Designing a nanobody against a bat C-type lectin domain

The target is C-type lectin domain family 2 member A from the greater horseshoe bat, Rhinolophus ferrumequinum. The sequence used may cover just one domain of the protein.

Target: MECSGEWIGVREKCFYFSDDTRNWTASKRVCSSQGSELAHIDTQEDMEFLKKHTGTKMHWIGLSRKPGESWKWTNGTTFNAWFEITGDGSFAFLNADGVYSSRGFVDIKWICSKPRF

The site consists mostly of loops, with some strand residues. The binder is a nanobody, numbered sequentially along its chain rather than by an antibody scheme.

Starting nanobody: EVQLVESGGGLVQPGGSLRLSCAASGRTIGINEGGWYRQAPGKGRELVAGIFVTGGETGYADSVKGRFTISRDNAKNTLYLQMNSLRPEDTAVYYCAFDIPDPGGSPSYTTLYWGQGTLVTVSS

Predicted complex (target, then binder):
């Protein structure tokens, strides 16, 4: 099943890169309204594509945590720490340099993902 | 070692304006993210506005969008909150916060430092 419209296929997923900026929670809702979720990153290939495509711009991805707790994907699955998230914020974002965290006070671009069927 | 000092609070009439300042001193190299929170009596502390210091990206709570503006002066290690069109529901103690990498160099660990707060009262 190919990815339609502005969605870009990478192996088993379709990704959408926003032009707008929103906070993390609002970005999550936009992805949900599109039948998707904030980006769920399962493989190094997905990660390398996303880093290359985002350039220097910060993009929310589908990881969050309460203070002092483990990171969780938007579907509730606990992140198994296969990549590093820099900082002590509650919401993860990605750019070409890697994955970082924010206290969630800023409006930035976001990435949605959904399965490729 | 890091000290944050807020100023600019006070009593103002509805529709008025105030400008809050937050000066950071001590170890300020590597400041990542800063923001303003507020706490009204009997309520939890809520985020009002934030900024990434390096890139200048900002964000605002829906309740203050279009009325409040966060800004920075990196030479003075200072954040500002310009509050316009103030309403009685903006009455709160306002706190600034900076997210700063821990001493000893690991960028994976940061601490959110808080100021002591400055009272804003909006009342006729």

At the outset, the binder's CDR1 meets target S102 and R103, and its CDR2 meets M58, F93 and V106 through I108. CDR3 reaches D88 and R103, while framework residues Y37 and L47 rest on target F105.

All structures and binding outcomes here are predictions, with no measurements behind them. Each mutant is compared with the parent, the best design so far. Changes always refer to binder residues.

We begin with I51F in CDR2, where the isoleucine grazes target V106. The modelled interaction gets weaker. The phenylalanine only brushes F105 and V106, so its ring may crowd the binder while adding little packing.

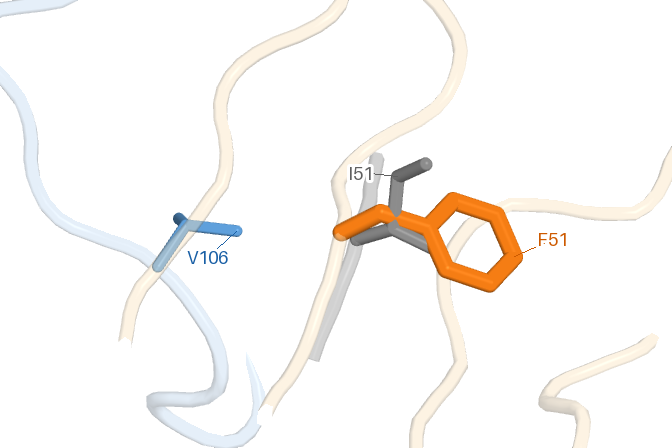
I51F near target V106, with the old side chain gray, the new one orange and target residues blue. These views use one predicted model apiece and draw its polar contacts as dashes; a bond that most other predictions lack is treated as absent in the text.

G59R+T110H alters CDR2 and CDR3. G59 lightly touches target F105, V106 and D107, and the backbone of T110 hydrogen-bonds to target D88. The pair is predicted to diminish binding sharply, and no reliable pose emerges. Arginine may not fit where glycine sat, though either change could be responsible.

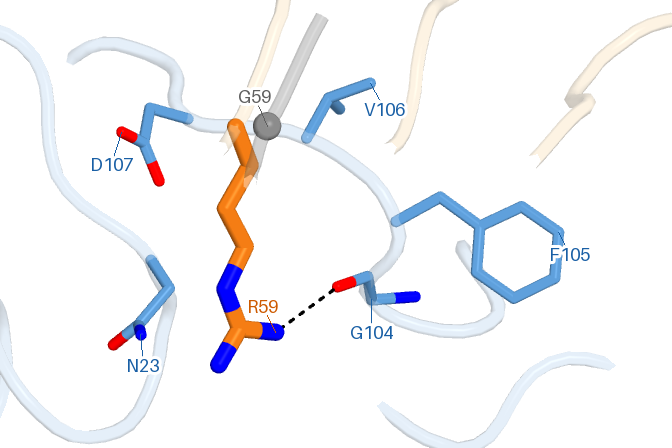
G59R with target N23 and G104 through D107.

N32H+G59Y replaces the same glycine along with CDR1's N32, which skims target S101. The modelled interaction gets much weaker, leaving the pose uncertain. Bulk at 59 is again a suspect, but the histidine's part is unresolved.

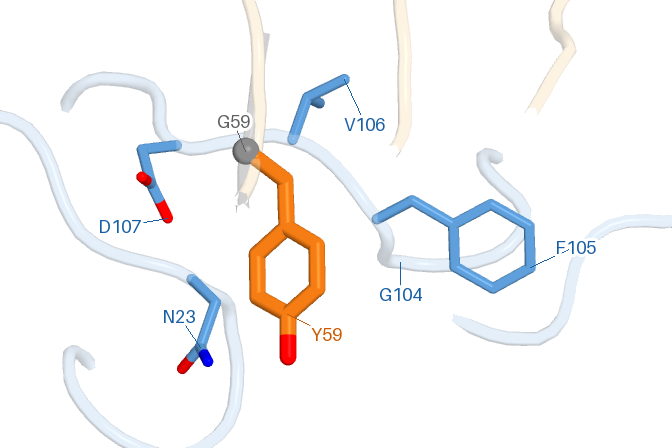
G59Y laid onto the parent's pose, with target N23 and G104 through D107.

Next is E33W+E57S. In CDR1, E33 packs against target S102 and R103, hydrogen-bonding to the serine and to the arginine's backbone. In CDR2, E57 lies against target M58 and I108. Predicted binding drops steeply, with no dependable pose. Tryptophan cannot accept hydrogen bonds as glutamate does, a plausible but unisolated cause.

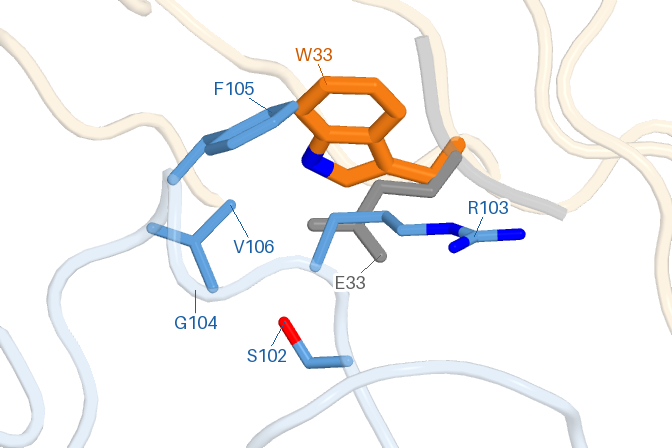
E33W laid onto the parent's pose, with target S102 through V106.

G50E replaces a CDR2 glycine in faint contact with target F105 and V106. It is predicted to diminish binding greatly, and the binder cannot be placed reliably. A charged side chain is probably hard to accommodate against these hydrophobic residues.

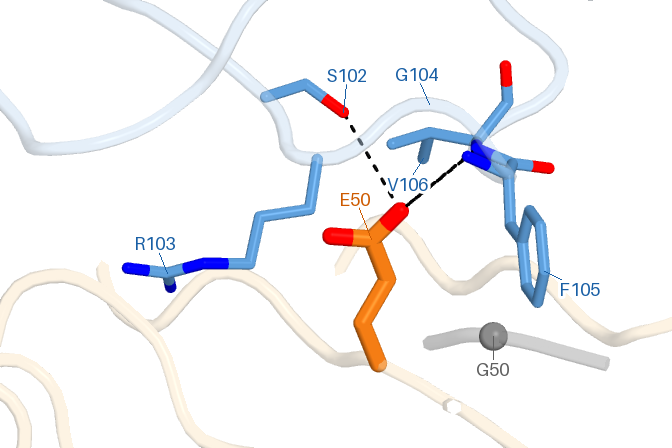
G50E with target S102 through V106.

E33D shortens the glutamate that bonds to target S102 and R103 by one methylene. The modelled interaction becomes far weaker, and the pose is unresolved. Since the charge is preserved, the position appears to need glutamate's reach.

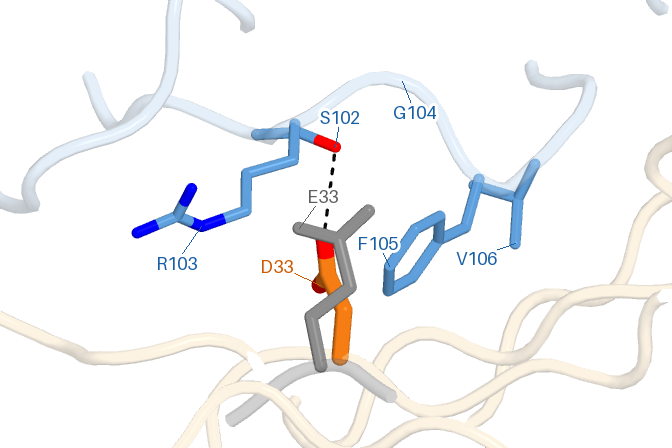
E33D with target S102 through V106.

In N32Q+F52V, the asparagine beside target S101 changes together with CDR2's F52, which packs against target M58, F93 and V106. A large loss of binding is predicted, without a trustworthy pose. Valine may be too short to cover that hydrophobic patch, although the glutamine could contribute.

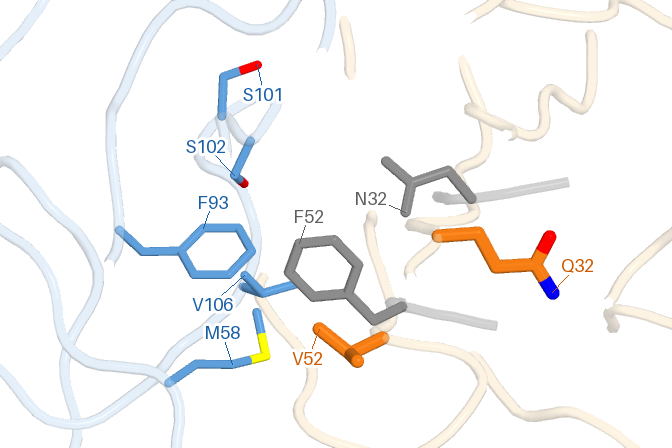
F52V and N32Q with target M58, F93, S101, S102 and V106.

G59S+S108T pairs the glycine beside target F105 through D107 with a CDR3 serine that grazes target T86, G87 and D88. Here the modelled interaction weakens. S59 hydrogen-bonds to the backbones of F105 and D107 and packs on V106 and D107. T108 meets target E84 and forms a backbone bond with G87, and binder F52 reaches I108. However, binder T58 loses its backbone bond to D107. The new contacts may come at the cost of a better backbone fit.

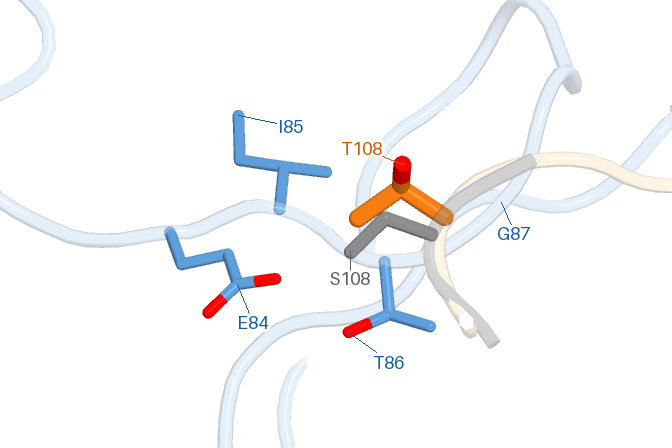
S108T with target E84 through G87.

F52M exchanges the ring lying on target M58, F93 and V106 for a flexible chain. Predicted binding is about the same. Methionine keeps these partners, suggesting that a long hydrophobic side chain can stand in for an aromatic one. The parent keeps F52.

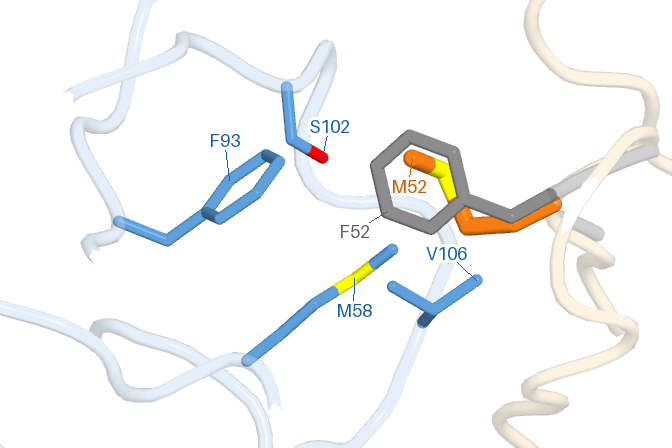
F52M with target M58, F93, S102 and V106.

G34M alters a CDR1 glycine at the fringe of target F105. This time the modelled interaction gets stronger. Methionine also just grazes F105, so contacts do not explain the gain. Nanobodies often bury a methionine here, and it may support the loop from within. This mutant becomes the parent.

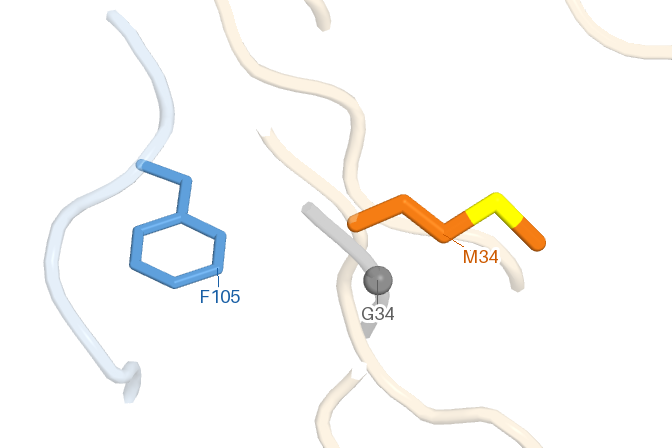
G34M near target F105.

N32L replaces an asparagine that has no persistent target contact in this parent. The modelled interaction is essentially unchanged. Leucine finds no partner either, which probably explains the tolerance, and N32 stays.

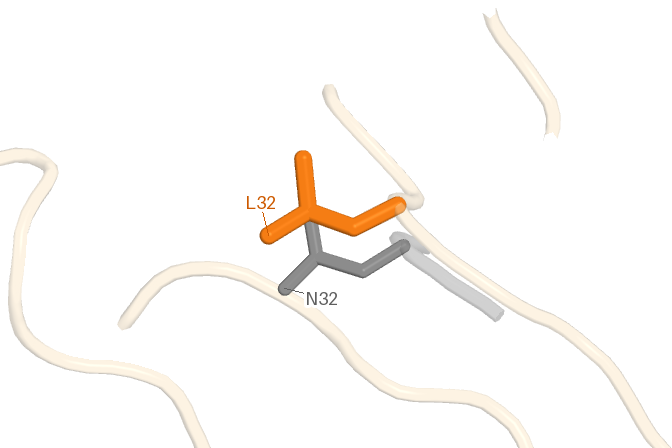
N32L, with no target residue close enough to draw.

F52L returns to the phenylalanine, now resting on target M58 and F93. The change is predicted to diminish binding severely. Leucine packs on M58 and V106 but misses F93, while binder T54 settles against M58. Taken with valine and methionine, this suggests that short, branched side chains cannot span the patch.

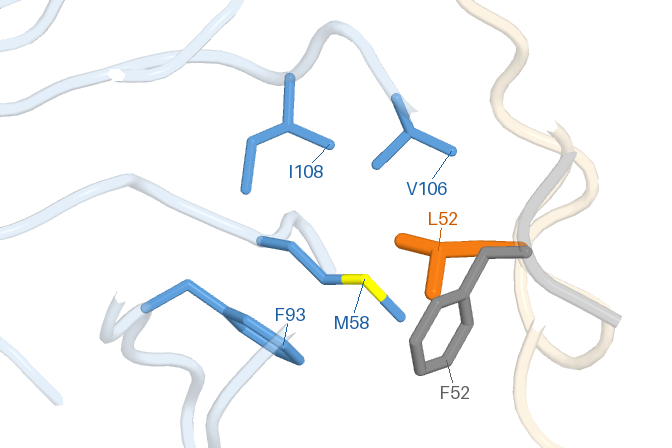
F52L with target M58, F93, V106 and I108.

E57A+S108G trims the glutamate lying on target M58 and I108 and the serine grazing target D88. The modelled interaction is much weaker. The pose shifts, A57 only skims M58, V106 and I108, and binder T110 loses its backbone bond to D88. G108 stays loosely beside D88, and its flexibility may unsettle CDR3.

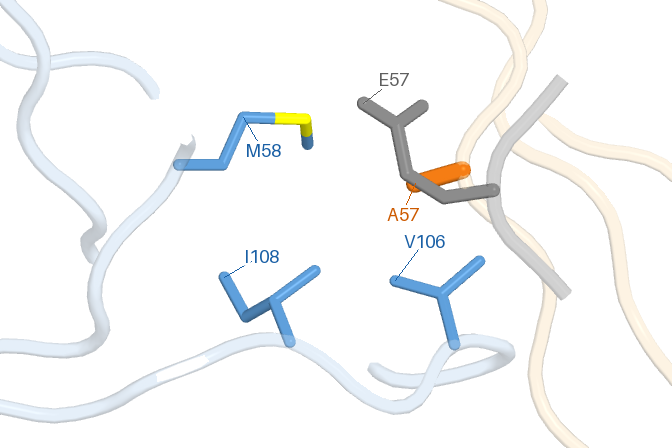
E57A with target M58, V106 and I108.

E57A+T111E trims that glutamate again, alongside a CDR3 threonine that brushes target R103. This combination is predicted to boost binding. A57 packs on M58, while E111 only brushes R103. Binder F52 gains target S102 and binder Y109 gains P67, although T110 loses its bond to D88 and binder D99 comes close to that like-charged residue. An acid near R103 may be electrostatically helpful, but neither change can be credited alone. Alanine at 57 is evidently acceptable in this setting, which casts suspicion on S108G in the previous mutant. Both changes join G34M in the parent.

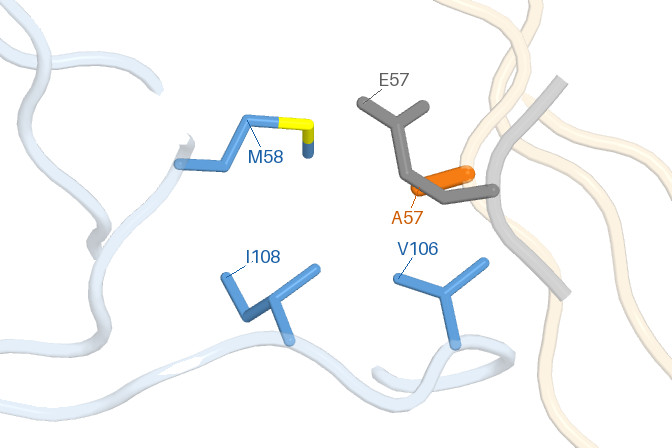
E57A with target M58, V106 and I108.

T54E changes a CDR2 threonine lightly touching target M58. Modelled binding falls a long way. The glutamate makes no lasting contact, though binder Y109 gains a hydrogen bond to R103. Charge may suit the edge of the hydrophobic patch poorly, but the contacts hardly explain so large a loss.

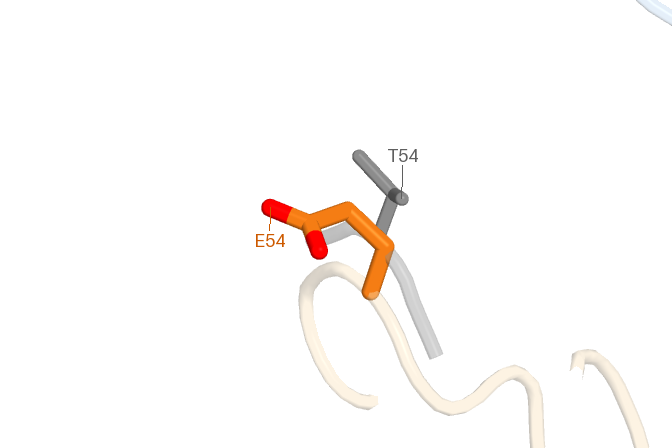
T54E, with no target residue close enough to draw.

T54E+S108G replaces that threonine near M58 and also S108, now skimming target R65, G68 and D88. Again the modelled interaction gets far weaker. E54 has no steady partner, G108 adds a faint touch of P67, and binder D99 moves away from D88. T54E alone produces a large loss, so this says little about the glycine.

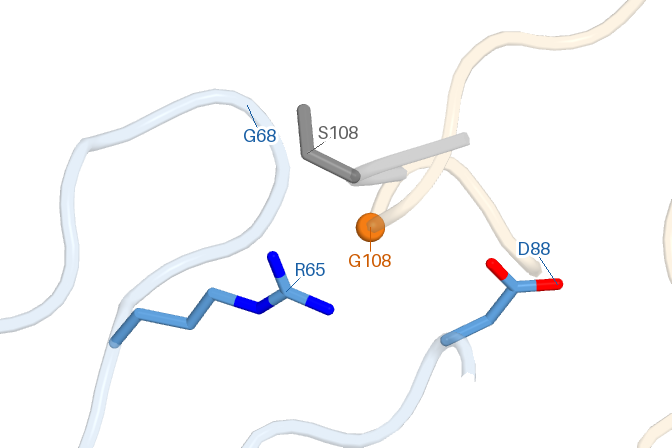
S108G with target R65, G68 and D88.

G30R+Y109R changes a CDR1 glycine with no stable target contact and the CDR3 tyrosine packed against target P67 and G68. Together they are predicted to diminish binding. R30 finds no partner, and R109 leaves that loop to graze D88. Binder E33 loses its packing on S102, and D99 is no longer close to D88. The missing ring is a likely cause.

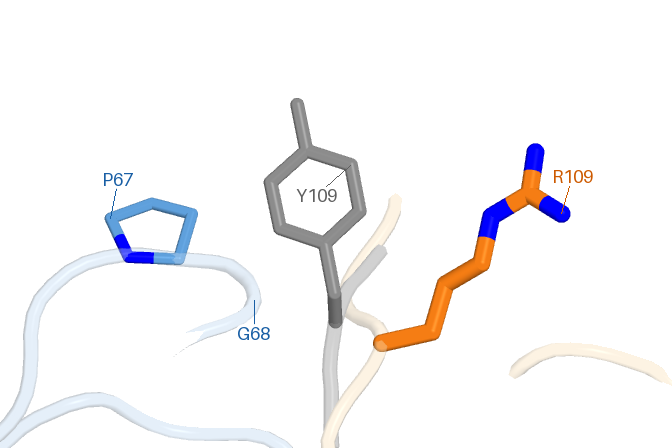
Y109R with target P67 and G68.

Y109R alone removes the same ring from target P67 and G68. The modelled interaction also gets weaker. R109 bonds to D88 through its own backbone, with no salt bridge, and E33 and D99 show the same changes as before. Arginine apparently cannot replace the tyrosine's flat packing against proline and glycine.

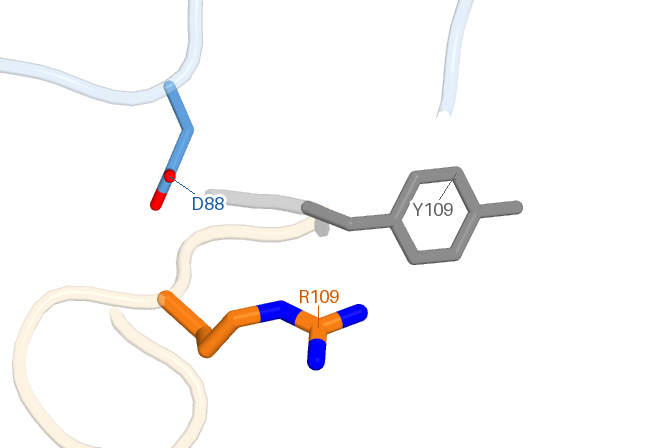
Y109R with target D88, the parent laid onto the new pose.

The best design overall is G34M+E57A+T111E. It is predicted to bind far more strongly than the starting nanobody, and its modelled interface is well defined.

Final nanobody: EVQLVESGGGLVQPGGSLRLSCAASGRTIGINEMGWYRQAPGKGRELVAGIFVTGGATGYADSVKGRFTISRDNAKNTLYLQMNSLRPEDTAVYYCAFDIPDPGGSPSYTELYWGQGTLVTVSS

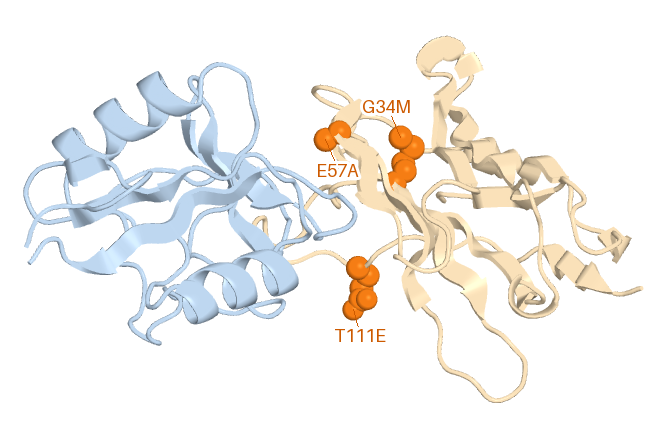
The final complex, with the target pale blue, the binder pale orange and side chains that differ from the start as orange spheres.

The predictions favor a binder built around target S102 through D107. Binder E33 needs a full-length glutamate for its hydrogen bonds to S102 and the backbones of R103 and F105. Target R103 also takes a salt bridge from D99, hydrogen bonds from T110 and packing from L112. Y37, L47 and L112 provide hydrophobic cover for target F105, while the backbones of T58 and Y60 hold D107. These latter roles rest mainly on the modelled structure.

On the flanks, the models prefer phenylalanine or methionine at binder position 52, against target M58 and F93, and tyrosine at 109, against P67 and G68. They also favor methionine at 34 and the pairing of A57 with E111. They argue against glutamate at 50 or 54, phenylalanine at 51, short branched side chains at 52 and arginine at 109. Keeping G59 and S108 looks prudent too, although both were changed only in combinations.